The target is N-(5'-phosphoribosyl)anthranilate isomerase from Fulvivirga, possibly a single domain of it: MRLKVCGLRDNIQEVIALAPDFVGFIFYPESPRYVGALEVGKIASMPESIKKIGVFVNEELPKVREIIHKYSLDLVQLHGHETVEYCKDLKTDGIGVIKVFSGNDLPSQELLQAYVPYIDYYLFDTRSENYGGTGQKFNWSQLEVLDLERPFFLSGGVDMDSIDHLKKGTLSVYAIDVNSKFEMAPGLKDIKLLEQLKLKMN

The binder is a nanobody, its residues numbered straight along the chain as shown: QVQLQESGGGLVQAGGSLRLSCAVSGIIFSIYNMYWYRQAPGKQRELVAIIFSDGSTNYADSAKGRFTISRDNTKNTVYLQMDNLKPEDTAVYYCNAEYSLADYWGQGTQVTVSS

Every structure and every binding outcome here is computed; none has been measured.

## Step 1: p.Asn33Asp and p.Glu98Asn

In CDR1, the binder's Asn33 only grazes the target's Arg127 and Ser180. In CDR3, its Glu98 rests on Pro32 and forms a salt bridge with Arg33. Do these two swaps together make the binder better or worse than the starting design?

Worse, by prediction, so the starting design stays the current lead. Asp33 does gain a salt bridge with Arg127, but Asn98 keeps only a hydrogen bond to Arg33, and nearby Leu101 loses its backbone hydrogen bonds to Ser31. Perhaps the shorter, uncharged Asn98 costs more than Asp33 brings.

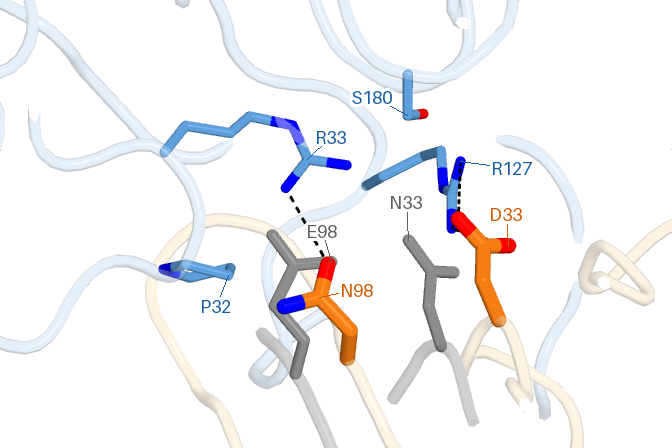
Binder p.Asn33Asp and p.Glu98Asn, with old side chains gray, new ones orange and the target's Pro32, Arg33, Arg127 and Ser180 blue. Dashes in these pictures mark polar contacts in a single prediction; the text counts only contacts that most of the models share.

## Step 2: p.Ile31Leu, p.Tyr99Thr and p.Asp103Glu

Ile31 in CDR1 lies against the target's Glu129. In CDR3, Tyr99 covers Arg127 and Asp103 sits on Pro32. Suppose someone claims that this trio impairs recognition of the target. Is that true?

True, according to the model: binding is expected to weaken, and the lead is unchanged. The binder settles in a different pose, where Leu31 meets Gly80 and His81, Glu103 pairs with Arg33, and Thr99 touches nothing lasting. Thr is small and lacks an aromatic ring, which may be why the cover over Arg127 goes.

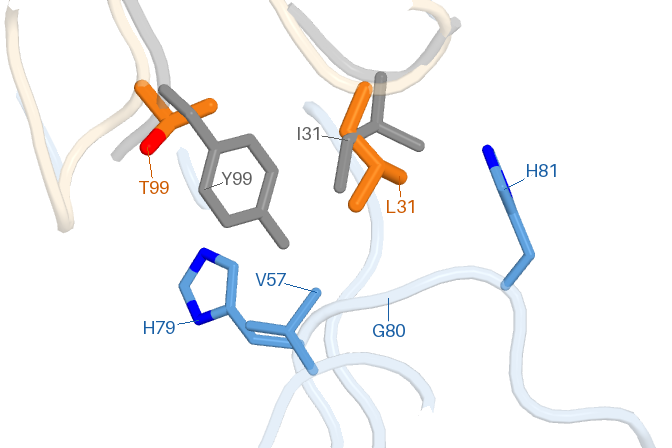
Binder p.Ile31Leu and p.Tyr99Thr, the old binder laid onto the new pose, near target Val57, His79, Gly80 and His81.

## Step 3: p.Ser30Thr, p.Leu101Tyr and p.Asp103Glu

Ser30 in CDR1 makes only a faint contact with Glu129. Leu101 in CDR3 nestles among the target's Tyr28, Val57 and His79, with backbone hydrogen bonds to Ser31, while Asp103 again sits on Pro32. Is it true or false that these swaps make a weaker binder?

True, as far as the computation can tell, and the lead holds. Tyr101 reaches Ile26, Tyr28, Ser31, Val57 and His79, and even hydrogen-bonds to His79. Yet neighbouring Ser100 loses its own bond to His79, possibly because Tyr is bulkier than Leu. Glu103 stays on Pro32, and Thr30 adds little.

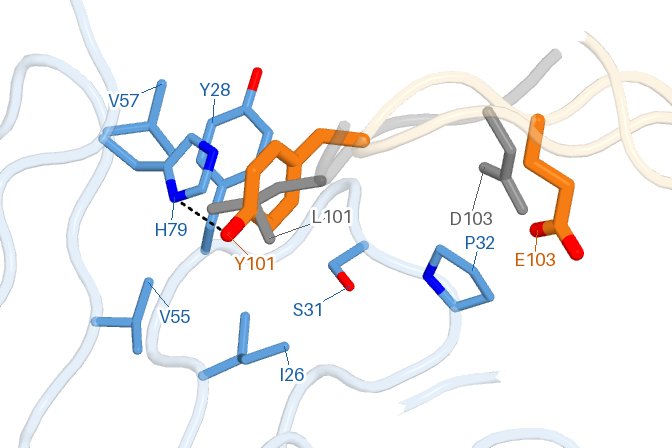
Binder p.Leu101Tyr and p.Asp103Glu near target Ile26, Tyr28, Ser31, Pro32, Val55, Val57 and His79.

## Step 4: p.Asn33Asp, p.Ser53Asp and p.Glu98Gln

Asn33 returns as Asp, now with different company. Ser53 in CDR2 just brushes Arg127 and Ser128, and Glu98 still holds Pro32 and Arg33. Better or worse than the current lead?

Far better, the model predicts. All three swaps are carried forward. Asp33 pairs with Arg127, Asp53 pairs with Arg127 and Lys181, and Gln98 keeps Pro32 along with a hydrogen bond to Arg33. Two new acids facing basic residues probably help, though the step can't divide the credit among its swaps.

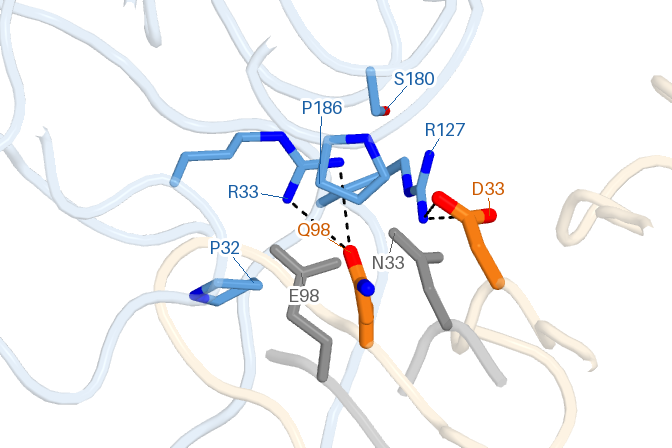
Binder p.Asn33Asp and p.Glu98Gln near target Pro32, Arg33, Arg127, Ser180 and Pro186.

## Step 5: p.Ala102Ser and p.Asp103Glu

Both positions lie in CDR3 by the target's Pro32: Ala102 at its fringe, Asp103 directly against it. Would this pair impair recognition?

No; recognition is predicted to improve, and the lead now carries Ser102 and Glu103 as well. The contacts don't explain why. Both new side chains touch Pro32 much as the old ones did, and backbone hydrogen bonds from Ile31 to Arg127 and from Leu101 to Ser31 are actually lost.

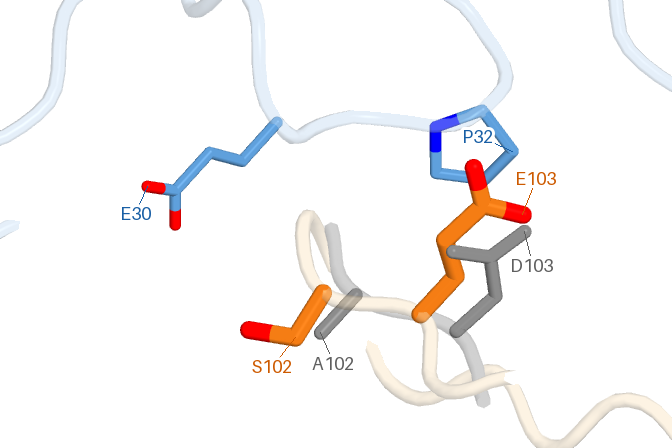
Binder p.Ala102Ser and p.Asp103Glu near target Glu30 and Pro32.

## Step 6: p.Tyr35Ile, p.Phe52Ser and p.Asp53Gly

Tyr35 in CDR1 hydrogen-bonds to Arg33 and lies on Pro186. In CDR2, Phe52 covers Ser180 and Lys181, and Asp53 pairs with Arg127. Do these swaps leave a weaker binder, true or false?

True, and by a wide margin in the prediction; the lead stands. The model can't place this variant reliably, so there are no new contacts to read. The swaps remove two aromatic rings and a negative charge, a plausible reason for the fall.

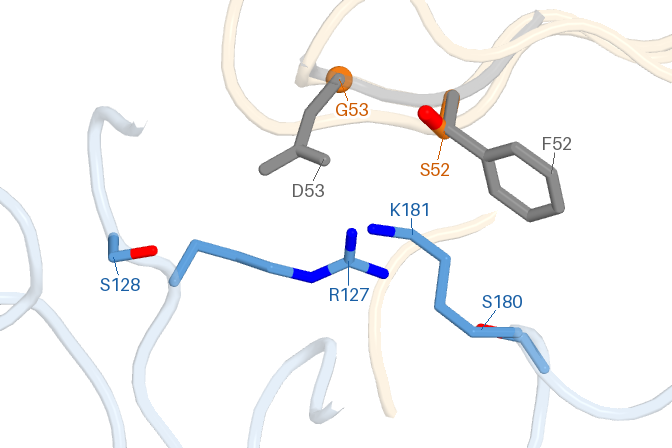
Binder p.Phe52Ser and p.Asp53Gly, laid onto the earlier design's pose, near target Arg127, Ser128, Ser180 and Lys181.

## Step 7: p.Phe52Glu, p.Asp54Phe and p.Glu103Tyr

Phe52 covers Ser180 and Lys181. Next door, Asp54 pairs with Lys181 despite having the target's Asp159, a like charge, close by. Glu103 rests on Pro32. Is the result better or worse than the lead?

Far worse, on the model's reckoning, and nothing is carried forward. Still, the new contacts look respectable: Glu52 pairs with Lys181, Phe54 meets Gly135 and Lys137, and Tyr103 touches Tyr28 and Pro32 and hydrogen-bonds to Ser31. The pose shifts, and Leu101 leaves Tyr28. These contacts alone don't account for so large a drop.

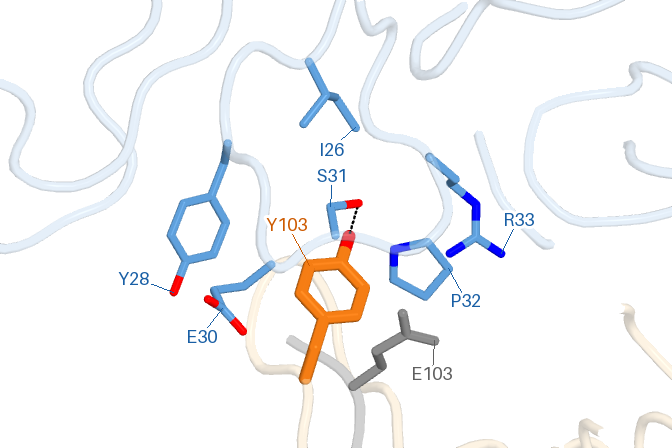
Binder p.Glu103Tyr near target Ile26, Tyr28, Glu30, Ser31, Pro32 and Arg33.

## Step 8: p.Tyr35Phe, p.Tyr99Phe and p.Leu101Phe

Tyr35 holds Arg33 and Pro186, Tyr99 covers Arg127, and Leu101 sits among Ile26, Tyr28, Ser31 and His79. Would three Phe residues here impair recognition?

Yes, severely, by prediction, so the lead remains. Phe99 and Phe101 touch more of the target than before, but Phe35 keeps only Pro186, and Ser100 loses its hydrogen bond to His79. Phe has no hydroxyl, which fits the lost bond to Arg33.

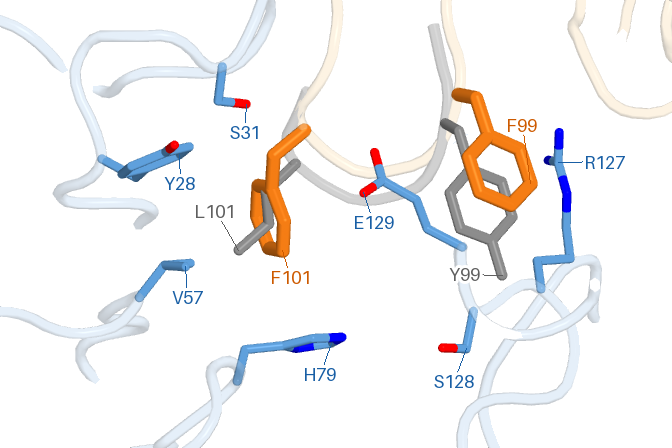
Binder p.Tyr99Phe and p.Leu101Phe near target Tyr28, Ser31, Val57, His79, Arg127, Ser128 and Glu129.

## Step 9: p.Phe52Met and p.Leu101Tyr

Phe52 lies over Ser180 and Lys181; Leu101 fills its place by Ile26, Tyr28, Ser31 and His79. True or false: does this pair weaken the binder?

True, the model suggests, though the drop is smaller than in the previous step. The lead is kept. Met52 holds the same two residues, while Tyr101 gains Val55 and gives up Ser31. Ser100 again loses His79, so bulk at position 101 may disturb its neighbour.

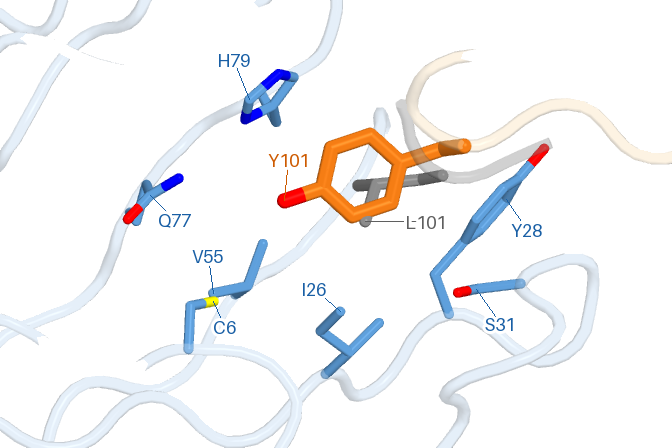
Binder p.Leu101Tyr near target Cys6, Ile26, Tyr28, Ser31, Val55, Gln77 and His79.

## Step 10: p.Asp53Ser, p.Asp54Tyr and p.Ser102Asn

Asp53 pairs with Arg127, Asp54 with Lys181, and Ser102 skims Pro32. Better or worse?

Far worse, in the computed ranking, and the lead is untouched. No dependable pose emerges, so the new contacts are unknown. Losing two negative charges that face basic residues is a likely contributor.

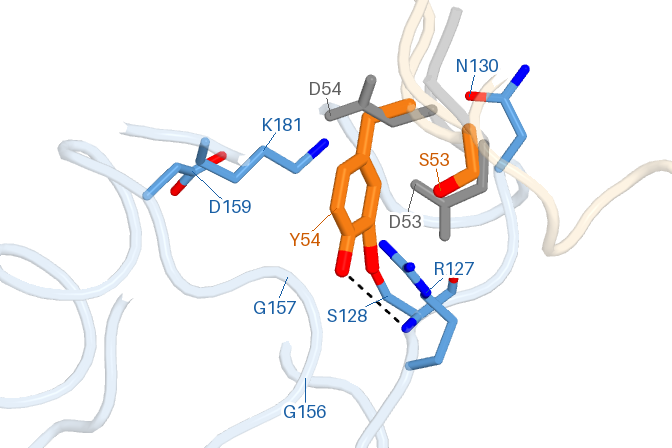
Binder p.Asp53Ser and p.Asp54Tyr near target Arg127, Ser128, Asn130, Gly156, Gly157, Asp159 and Lys181.

## Step 11: p.Asp33Glu, p.Phe52Trp and p.Gln98Met

Asp33 pairs with Arg127, Phe52 covers Ser180 and Lys181, and Gln98 touches Pro32 and hydrogen-bonds to Arg33. Each swap looks fairly conservative in charge or size. Is recognition impaired?

It is, and heavily, the model predicts; the lead stays. Again the pose is unreliable. Met's side chain is a poor substitute for Gln's in hydrogen bonding to Arg33, but whether that swap drives the result is unclear.

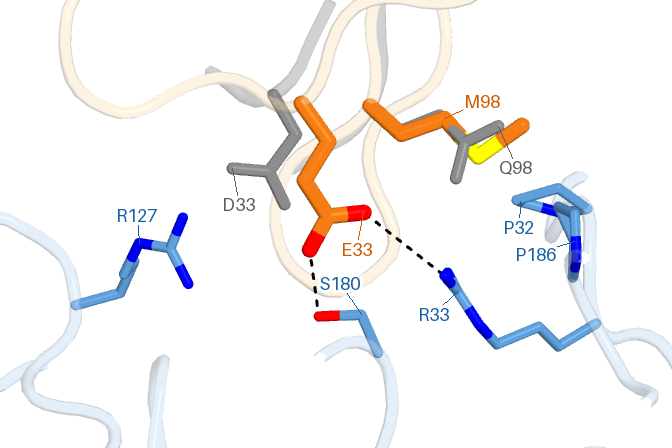
Binder p.Asp33Glu and p.Gln98Met near target Pro32, Arg33, Arg127, Ser180 and Pro186.

## Step 12: p.Asp33Asn, p.Asp53Ser and p.Ser100Phe

Asp33 and Asp53 both pair with Arg127, and Ser100 in CDR3 hydrogen-bonds to His79 and Asp125. Is it false that this trio makes a weaker binder?

No, it's true: binding is expected to fall far, and the lead holds. The model finds no pose it can stand behind. Two charges that suit Arg127 disappear at once, which may well matter.

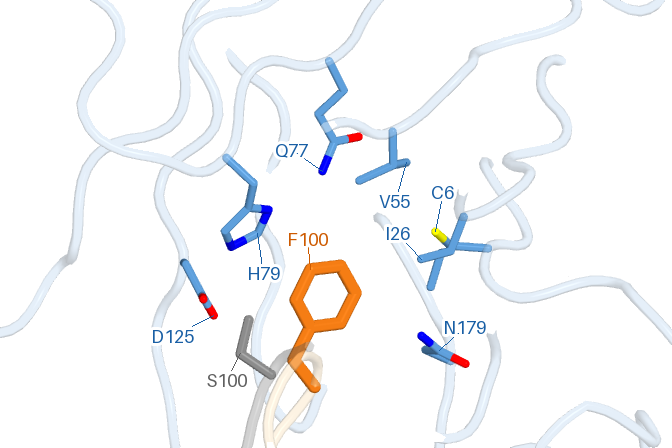
Binder p.Ser100Phe near target Cys6, Ile26, Val55, Gln77, His79, Asp125 and Asn179.

## Step 13: p.Asp53Leu and p.Ser102Thr

Asp53 pairs with Arg127; Ser102 barely meets Pro32. Do the swaps improve on the lead or fall short?

They fall short, by prediction, though not drastically, and the lead continues. Leu53 lies against Arg127 and Tyr131, Thr102 behaves like Ser102, and Ser56 gains a hydrogen bond to Lys181. Leu can't replace the lost salt bridge, a reasonable explanation for the decline.

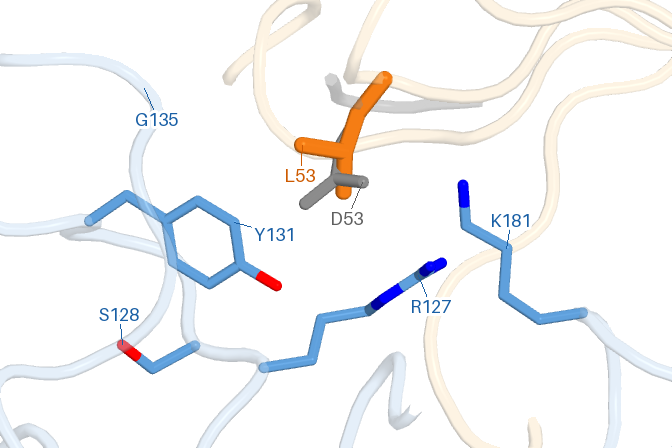
Binder p.Asp53Leu near target Arg127, Ser128, Tyr131, Gly135 and Lys181.

## Step 14: p.Leu101Asp and p.Ser102Arg

Leu101 touches Ile26, Tyr28, Ser31 and His79, with Ser102 beside it at the edge of Pro32. Would two charged residues here impair recognition?

Yes, strongly, in the model's view; the lead is unchanged. Asp101 keeps only Tyr28, and Arg102 finds no lasting partner. A small charged side chain probably suits this partly greasy spot less well than Leu.

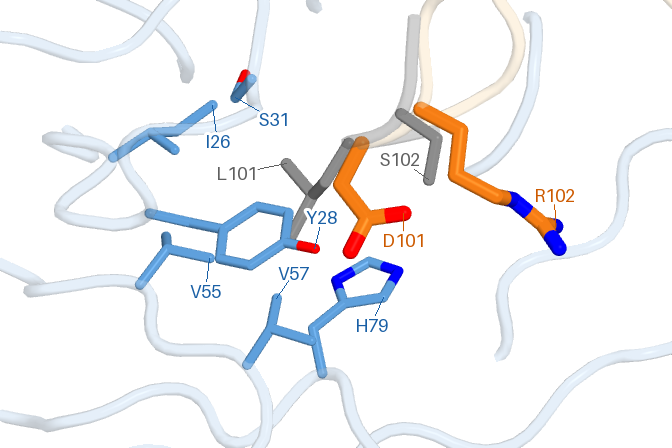
Binder p.Leu101Asp and p.Ser102Arg near target Ile26, Tyr28, Ser31, Val55, Val57 and His79.

## Step 15: p.Tyr35Trp, p.Phe52Met and p.Tyr99Thr

Tyr35 holds Arg33 and Pro186, Phe52 covers Ser180 and Lys181, and Tyr99 covers Arg127. Does this trio weaken the binder?

It does, by a large predicted margin, so the lead survives. Trp35 keeps Pro186 but not Arg33, Met52 keeps only Lys181, and Thr99 offers just a backbone hydrogen bond to Arg33. Ile31 and Ser100 gain backbone bonds, yet Ser100 loses His79. Reduced aromatic cover may outweigh those gains.

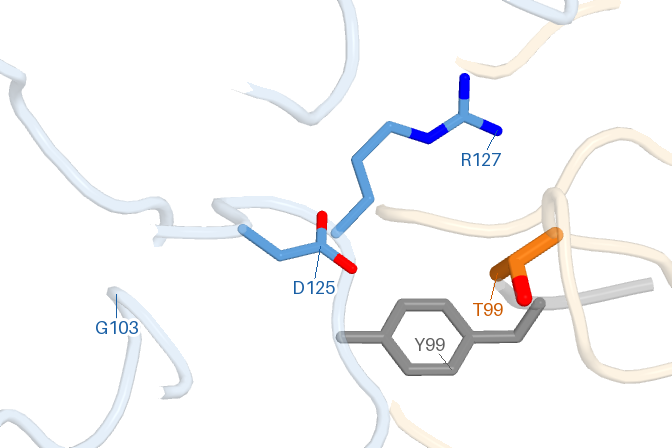
Binder p.Tyr99Thr near target Gly103, Asp125 and Arg127.

## Step 16: p.Ser100Phe and p.Glu103Asp

Ser100 hydrogen-bonds to His79 and Asp125; Glu103 lies on Pro32. Better or worse than the lead?

Far worse, the computation says, and the lead stays put. Phe100 meets Ile26 and His79 and makes a backbone hydrogen bond to Ser31, while Asp103 remains on Pro32. Phe's side chain can't form the hydrogen bonds Ser100 made, a likely part of the loss.

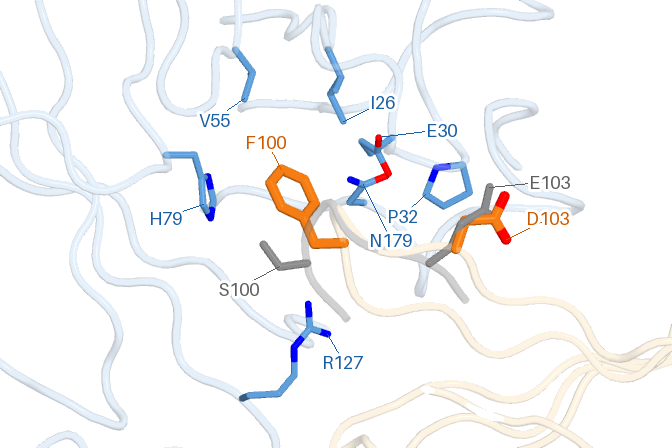
Binder p.Ser100Phe and p.Glu103Asp near target Ile26, Glu30, Pro32, Val55, His79, Arg127 and Asn179.

## Step 17: p.Asp33Pro and p.Tyr35Trp

Asp33 pairs with Arg127, and Tyr35 holds Arg33 and Pro186. Is recognition impaired when both change?

Yes, badly, by prediction, and the lead is retained. With no trustworthy pose, the new contacts can't be described. Pro carries no charge to offer Arg127, which could be one cause.

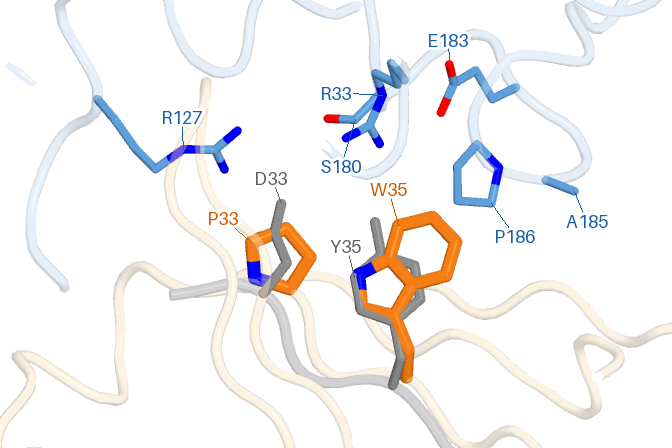
Binder p.Asp33Pro and p.Tyr35Trp near target Arg33, Arg127, Ser180, Glu183, Ala185 and Pro186.

## Step 18: p.Tyr35Pro, p.Asp53Thr and p.Tyr99Phe

Tyr35 holds Arg33 and Pro186, Asp53 pairs with Arg127, and Tyr99 covers that same Arg127. True or false: is the new binder weaker?

True, and much weaker in the model, which leaves the lead in place. The pose is again unsettled. The loss of Tyr35's ring and Asp53's charge together offers a sensible, unproven reason.

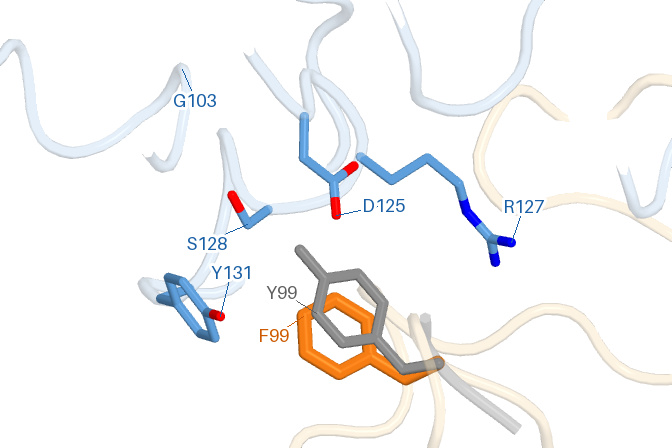
Binder p.Tyr99Phe near target Gly103, Asp125, Arg127, Ser128 and Tyr131.

## Where the lead ends up

The best design overall is the lead from step 5, carrying Asp33, Asp53, Gln98, Ser102 and Glu103. It is predicted to bind far better than the starting design: QVQLQESGGGLVQAGGSLRLSCAVSGIIFSIYDMYWYRQAPGKQRELVAIIFDDGSTNYADSAKGRFTISRDNTKNTVYLQMDNLKPEDTAVYYCNAQYSLSEYWGQGTQVTVSS

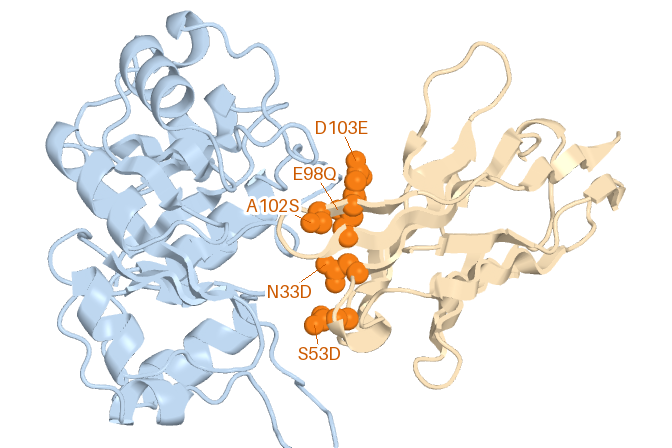
The whole final complex, target pale blue and binder pale orange, with side chains that differ from the start as orange spheres.

## What this target wants from a binder

The predictions favor acids opposite the target's basic patch: Asp33 and Asp53 for Arg127, and Asp54 for Lys181. Beside them, they favor aromatic cover, with Phe52 over Ser180 and Lys181, Tyr99 over Arg127, and Tyr35 on Pro186 with a hydrogen bond to Arg33. Every replacement tried at these positions in the lead sits in a losing step.

In CDR3, Gln98 suits Pro32 and Arg33, small polar Ser100 suits His79 and Asp125, and medium-sized, greasy Leu101 suits the pocket around Ile26, Tyr28 and His79. Glu103 works against Pro32, but it appears in losing steps as well as a winning one, so its own worth is uncertain.

What is best avoided? Stripping the acids, putting Phe at position 100, and placing either a charge or a larger aromatic ring at 101. Hold these lessons loosely, since every step combines swaps and none is tested alone.